The target was a nucleotidyltransferase domain protein from Clostridia, or possibly a single domain of it.

Target sequence: MDSRNVIRNIAEKYNLQSVGIFGSRSRGDNREDSDYDIFVIGSLSLDEELKLESELENLLNDNVDVVKINENTDKLLLKNIVNDAEVIYSKNNAFENLYKFIERFFIENSDFIHRRETDLID

Its site was largely helical. Along one stretch, the nonpolar L46, L50 and L59 lay among the acidic D47, E49, E53, E55 and E57, the basic K51 and the polar S54 and N58. A second helix contributed I10 and K13. The starting design, a 90-residue minibinder, met this surface with its first and third helices.

Starting sequence: MSEEEYESLYMKYIFLANEIVGEAAGYVLEKGNFEEFEKLEKELYEEFDSELEKDPEIPEDLKEELRKKFKEIIEKFKEKVKRRLEKEKQ

Modelled complex:
Amino acid sequence: MDSRNVIRNIAEKYNLQSVGIFGSRSRGDNREDSDYDIFVIGSLSLDEELKLESELENLLNDNVDVVKINENTDKLLLKNIVNDAEVIYSKNNAFENLYKFIERFFIENSDFIHRRETDLID
Amino acid sequence: MSEEEYESLYMKYIFLANEIVGEAAGYVLEKGNFEEFEKLEKELYEEFDSELEKDPEIPEDLKEELRKKFKEIIEKFKEKVKRRLEKEKQ
């Protein structure tokens, strides 16, 4: 089964608003036996997060690291995730809204994050 | 047994294994003490084995494969729980 289809089917089982791949697998520079780094947007209890990871690992035959993201996620981590993202699906603009949130966050805090000034010129 | 039936049973019991172990993992994370997982481990094996033995459709070779897989699933959950508990102590 195609890896993107596996991820989609499991994410739909948990009624997630969005799911995607980030990190080395999204950029296409992964090596054999690289972890799957997967972001999710939606409501998951702690046990559901672990079950989701385990189900994906068993179906993909690889290690999986699932990261639940929202507006309270560490802002540097969130920015890195959305910049590397390969979005498998996004319901009700869940991913797009979070992407816009983090872009706006770094624009509004440009004085706090001095190096962002070069990104704002683009 | 057809390949399709074998896969269907395999998937059913992989999801059951994750439900059983996942609920225990959630409880252990809420308690914040990894030893709680070790206290539950025997009961997890007993519960999963009981579910396998209830089902007359499962061939014995598939039961053995699922038992091996259940052990792998438990050990992986223990790893994940331990890592998350270590992060919480930071």
């Amino acid at each position: 089964m195609d890896s993107r289809n596996v991820i989609r089917n499991i994410a739909e089982k948990y009624n997630l608003q969005s799911v995607g791949i980030f990190g080395s697998r999204s950029r296409g520079d992964n090596r054999e036996d690289s972890d799957y780094d997967i972001f999710v947007i939606g409501s998951l209890s702690l046990d559901e997060e672990l079950k989701l990871e385990s189900e994906l690992e068993n179906l993909l035959n690889d290690n999986v690291d699932v990261v639940k993201i929202n507006e309270n996620t560490d802002k540097l981590l969130l920015k890195n995730i959305v910049n590397d993202a390969e979005v498998i699906y996004s319901k009700n603009n869940a991913f797009e809204n979070l992407y816009k949130f983090i872009e706006r966050f770094f624009i509004e805090n440009s004085d706090f994050i001095h190096r962002r000034e070069t990104d704002l010129i683009d | 047994m057809s390949e399709e039936e074998y896969e269907s049973l395999y998937m059913k019991y992989i999801f059951l294994a994750n439900e059983i172990v996942g609920e225990a993992a959630g409880y252990v994370l809420e308690k914040g003490n990894f030893e709680e997982f070790e206290k539950l481990e025997k009961e997890l094996y007993e519960e999963f084995d009981s579910e396998l033995e209830k089902d007359p459709e499962i061939p014995e070779d598939l039961k053995e494969e699922l038992r091996k897989k259940f052990k792998e699933i438990i050990e992986k959950f223990k790893e994940k729980v331990k890592r998350r508990l270590e992060k919480e102590k930071q």

Nothing was measured in a laboratory: all structures and outcomes were computed. Each mutant was made from, and compared with, the incumbent, meaning the best design up to that point. Substitutions always refer to the binder.

## Mutant 1: F15->Y, N18->G, G26->A, K69->T

The mutant assessed here carried F15->Y, N18->G, G26->A and K69->T, and its predicted binding was weaker than the incumbent's. No reliable complex emerged. Previously, binder F15 had rested against target I10 and E55, G26 had grazed target D47, and N18 and K69 had hydrogen-bonded to target S54 and N58, respectively. Glycine cannot make a side-chain hydrogen bond and tends to destabilize helices, but blame could not be assigned among the substitutions.

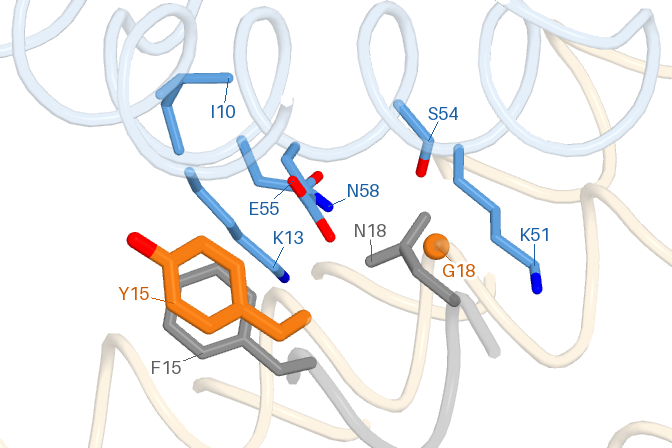
F15->Y and N18->G near target I10, S54 and E55, with old side chains gray, new ones orange and target residues blue. These views use one predicted model apiece and draw its polar contacts as dashes; the text follows the consensus of the predictions, so the two can differ.

## Mutant 2: Y10->M, F77->M

Consider Y10->M with F77->M, which together improved predicted binding. Binder position 10 had no consistent partner before or after. In the third helix, F77 had covered target L50, K51 and S54, whereas M77 touched only L50. A flexible methionine may have suited that leucine better than a rigid ring, though neither substitution was tested alone. Both were retained.

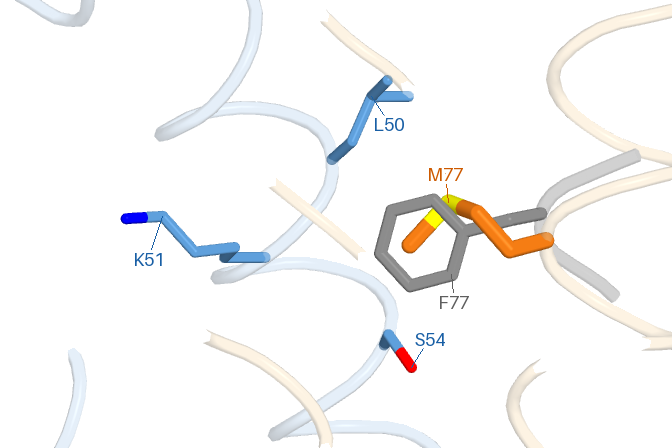
F77->M beside target L50, K51 and S54.

## Mutant 3: G22->K, I73->Q

Here G22->K and I73->Q were examined, and predicted binding was greatly diminished. The mutant had no dependable placement on the target. Binder G22 had lain close to target D47 and K51, so a lysine might have brought both crowding and repulsion from K51. Glutamine also replaced the nonpolar surface that binder I73 had presented to target N58.

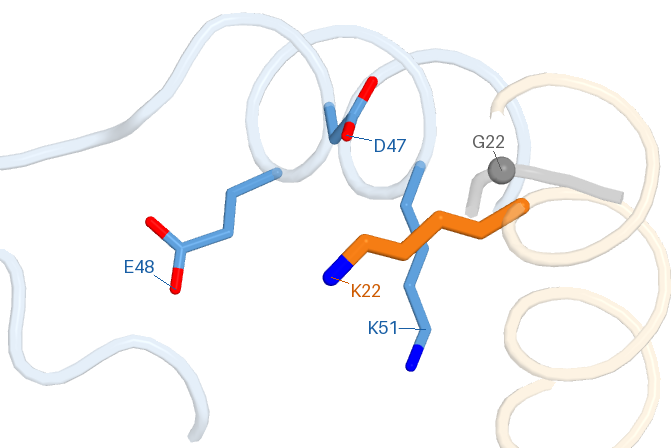
G22->K near target D47, E48 and K51.

## Mutant 4: F15->Y, L29->I

Of the incumbent and the mutant with F15->Y and L29->I, the better predicted binder was the incumbent. Binder Y15 kept the phenylalanine's partners, target I10, E55 and L59, and I29 still met target L46. The contacts did not explain the decline.

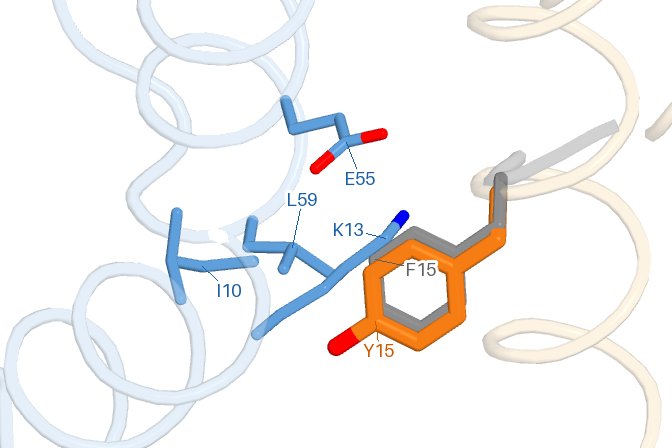
F15->Y among target I10, K13, E55 and L59.

## Mutant 5: N18->S

As a variant of the incumbent, N18->S was a stronger predicted binder. The serine, in the first helix, preserved the hydrogen bond to target S54 and the contact with E55, suggesting that a smaller polar group did the same job with an easier fit. Elsewhere, binder M11 reached target M1, and binder E19 was no longer close to the like charge of target E55. S18 was carried forward.

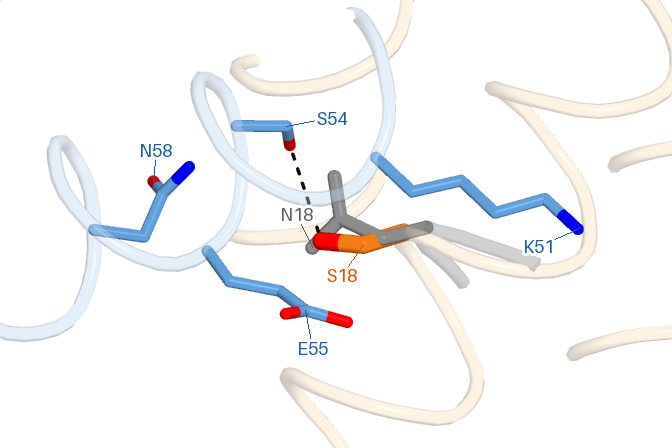
N18->S near target S54, E55 and N58.

## Mutant 6: M11->V, I14->Y, G26->Y, K80->H

Together, M11->V, I14->Y, G26->Y and K80->H probably impaired binding severely, the prediction yielding no credible complex. Binder M11 had touched target M1. Tyrosines may have crowded position 14, against target N58 and L59, and position 26, beside target D47 and L50. Histidine, short and mostly neutral, was also a poor prospect for maintaining K80's salt bridges to target E53 and E57.

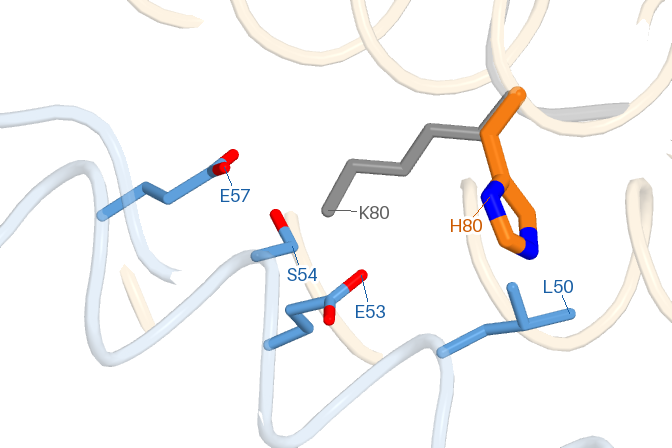
K80->H near target E53 and E57, with the mutant laid onto the earlier design's pose.

## Mutant 7: F15->Y, K80->R

This mutant combined F15->Y and K80->R, and its computed binding was stronger than the incumbent's. Binder Y15 stayed against target E55 and L59 but exchanged I10 for K13. R80 kept both salt bridges and also lay against target E53, as an arginine's broad guanidinium group can. Binder L29 gained target L50, and K76 hydrogen-bonded to target N58. The credit could not be divided, and both substitutions were adopted.

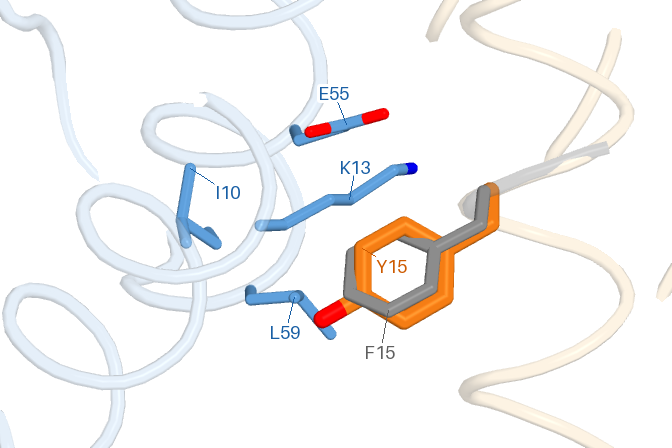
F15->Y beside target I10, K13, E55 and L59.

## Mutant 8: M11->T, L29->I

Consider M11->T and L29->I, a pair that strengthened modelled binding. Binder position 11 traded target M1, at the chain's end, for L59 in a helix, possibly a steadier partner. I29 kept target L46 and L50, while the hydrogen bond to target N58 passed from binder K76 to K69. Both substitutions stayed. L29->I and F15->Y, unfavorable together earlier, now coexisted in the incumbent, suggesting that their surroundings mattered.

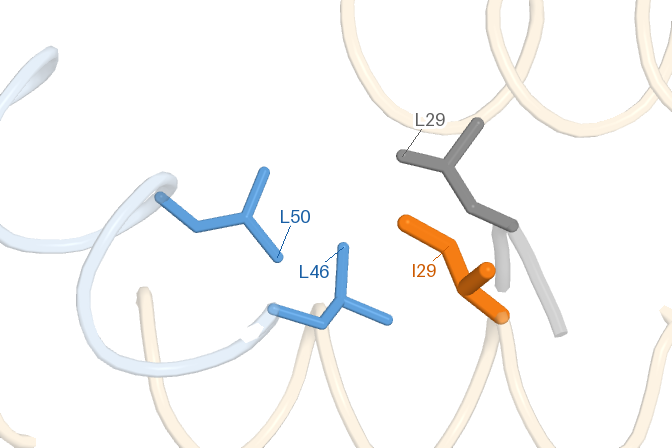
L29->I against target L46 and L50.

## Mutant 9: E19->D, K39->I

Here E19->D and K39->I were examined, and predicted binding was essentially unaffected. Binder E19 had only brushed target K51, while D19 sat near the similarly charged target E55 without evident net cost. Position 39, in the second helix, had no persistent target contact with either side chain. The incumbent remained.

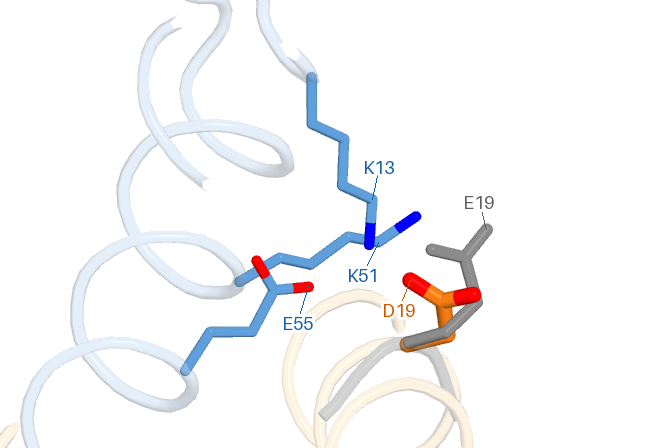
E19->D near target K13, K51 and E55.

## Mutant 10: I14->V, E19->D, G26->A, E75->R

Between the incumbent and the mutant bearing I14->V, E19->D, G26->A and E75->R, the prediction favored the mutant. Binder A26 settled against target L46 and D47, which glycine had only skimmed; a methyl group could have filled that gap while stabilizing the helix. V14 kept target N58 and L59, D19 again approached target E55, and R75 found no lasting partner. Binder K69 now hydrogen-bonded to target N61 and the backbone of N58, and K76 to N58. All four substitutions were kept, with their separate contributions unresolved.

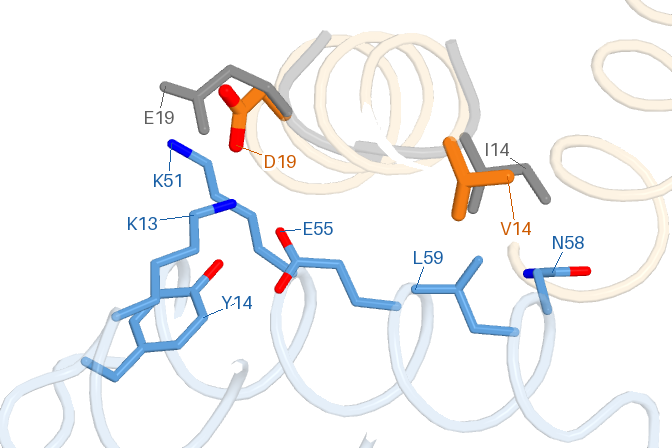
I14->V and E19->D near target K51, E55, N58 and L59.

## Mutant 11: E35->A, E38->D, K69->V, M77->Y

Relative to the incumbent, the mutant with E35->A, E38->D, K69->V and M77->Y was a far weaker predicted binder, lacking a trustworthy pose. Binder positions 35 and 38 had made no regular target contact. Valine could not reproduce K69's hydrogen bonds, and tyrosine put a large, polar-tipped ring where M77 had met target L50. That ring may have fitted poorly, but it was not tested alone.

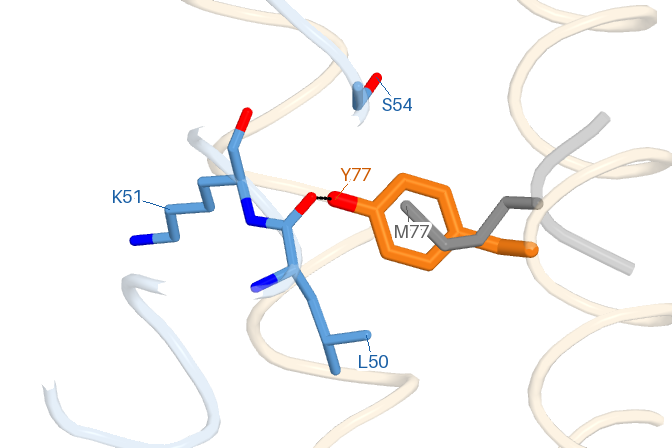
M77->Y near target L50, K51 and S54.

## Mutant 12: R80->K

R80->K probably made little difference to predicted binding. Lysine gave up the arginine's close fit against target L50 and E53 but preserved the salt bridges to E53 and E57. Binder I29 and K76 also lost contacts. Positive charge with sufficient reach appeared to be what position 80 needed, and the incumbent kept its arginine.

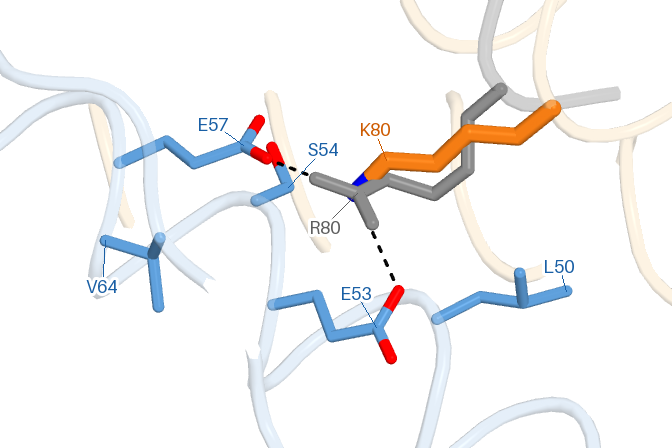
R80->K beside target L50, E53 and E57.

## Mutant 13: K69->V, R80->K

The mutant under assessment paired K69->V with R80->K, and its modelled binding was on par with the incumbent's. Binder K80 again bridged target E53 and E57, while V69 lost all steady contact with target N58 and N61. Those hydrogen bonds therefore seemed dispensable, and K69->V alone was unlikely to explain the decline in mutant 11. Neither substitution was adopted.

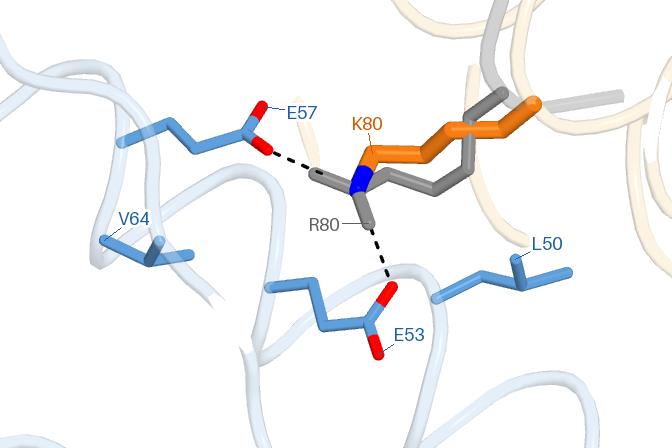
R80->K near target E53, E57 and V64.

## Mutant 14: E7->F

Consider E7->F, which left computed binding about where it was. Both side chains, early in the binder's first helix, touched target M1, and binder K76 lost its hydrogen bond to target N58. A potentially mobile terminus may have offered the ring little to grip. E7 stayed.

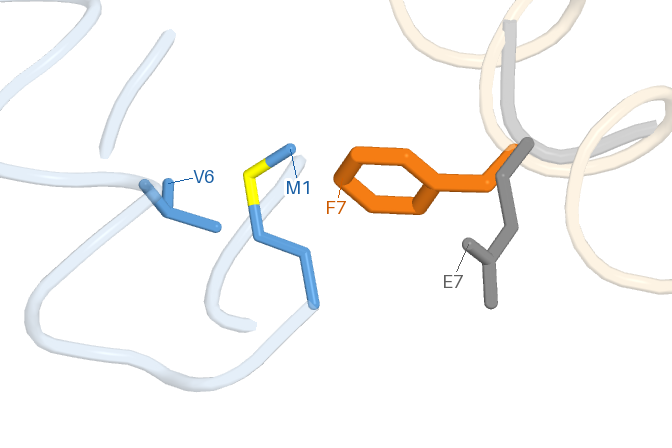
E7->F near target M1 and V6.

## Mutant 15: E7->R, A26->N, K69->Y, I73->L

Here E7->R, A26->N, K69->Y and I73->L were examined. Predicted binding fell sharply, and the binder could not be placed with confidence. Asparagine may have been too large and polar for the space A26 occupied against target L46 and D47. However, binder positions 69 and 73, both facing target N58, and position 7, beside target M1, changed simultaneously.

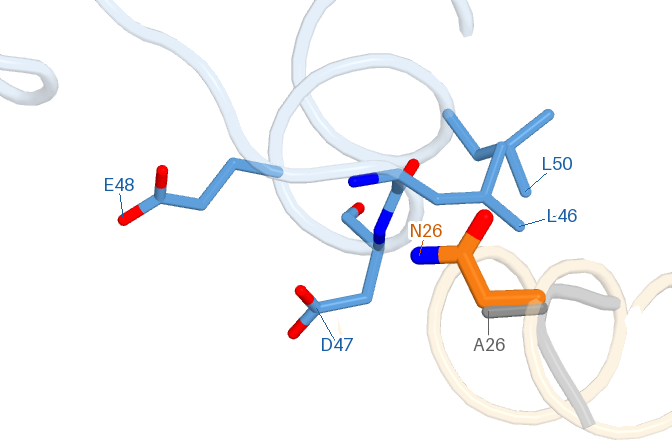
A26->N near target L46, D47 and L50, with the mutant superposed on the earlier design's pose.

## Mutant 16: E5->L

Of the incumbent and the E5->L mutant, neither was the better predicted binder. Position 5, near the binder's amino terminus, made no sustained target contact as either glutamate or leucine, so the added nonpolar surface had no partner. The substitution was set aside.

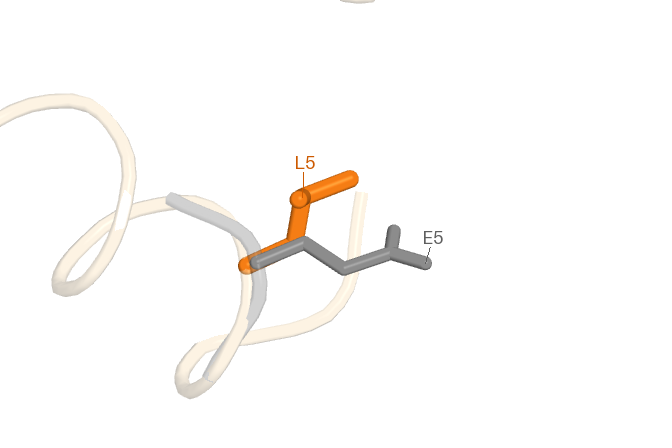
E5->L, with no target residue close enough to be drawn.

## Mutant 17: E7->D, Y15->V, G22->L, R80->K

As a variant of the incumbent, the combination of E7->D, Y15->V, G22->L and R80->K was a weaker predicted binder. Binder D7 still touched target M1, but V15 kept only target E55, losing I10, K13 and L59, and K80 bridged only target E57. L22 gained target L50 and K51, yet its bulk may have displaced its neighbors: binder A26 lost target L46 and D47, and S18's hydrogen bond moved from target S54 to N58.

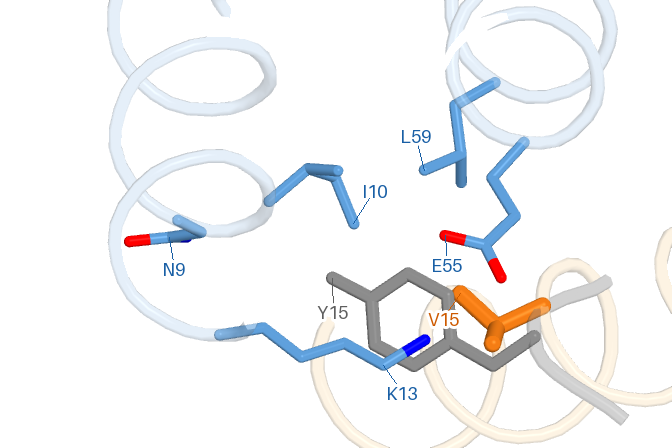
Y15->V near target I10, K13, E55 and L59.

## The resulting design

Mutant 10 was the best overall, with a confidently modelled interface and far better predicted binding than the start. It carried Y10->M, M11->T, I14->V, F15->Y, N18->S, E19->D, G26->A, L29->I, E75->R, F77->M and K80->R.

Final sequence: MSEEEYESLMTKYVYLASDIVGEAAAYVIEKGNFEEFEKLEKELYEEFDSELEKDPEIPEDLKEELRKKFKEIIRKMKERVKRRLEKEKQ

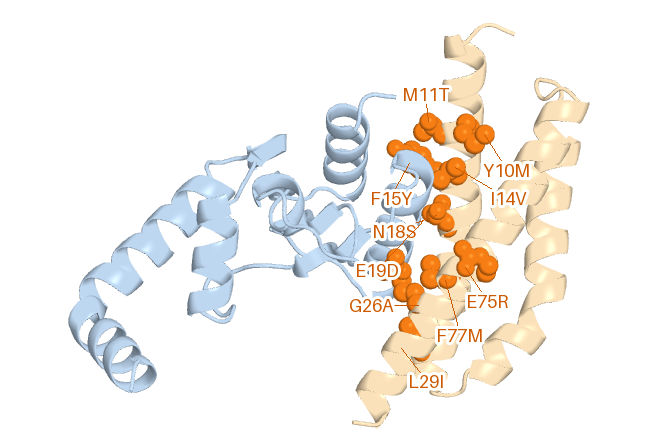
The final complex, with the target pale blue, the binder pale orange and side chains that differ from the start as orange spheres.

In the binder's first helix, the predictions favored a compact aliphatic residue at 14 against target N58 and L59, an aromatic ring at 15 spanning target I10, K13, E55 and L59, and a serine at 18 hydrogen-bonding to target S54. Alanine at 26 and an aliphatic residue at 29 covered target L46. In the third helix, they favored methionine at 77 against target L50 and lysine or arginine at 80 between target E53 and E57. Binder I73 against target N58, and R84 paired with target E49 and E53, completed that face, though neither was varied alone.

Position 69 tolerated the loss of its hydrogen bonds, and added hydrophobicity at 5 or 7 brought no predicted gain. The changes to avoid, each implicated only in combination with others, were enlarging G22, exceeding alanine at 26, placing tyrosine at 14 or 77, removing the ring at 15 or the polar group at 18, and giving up the positive charge at 80.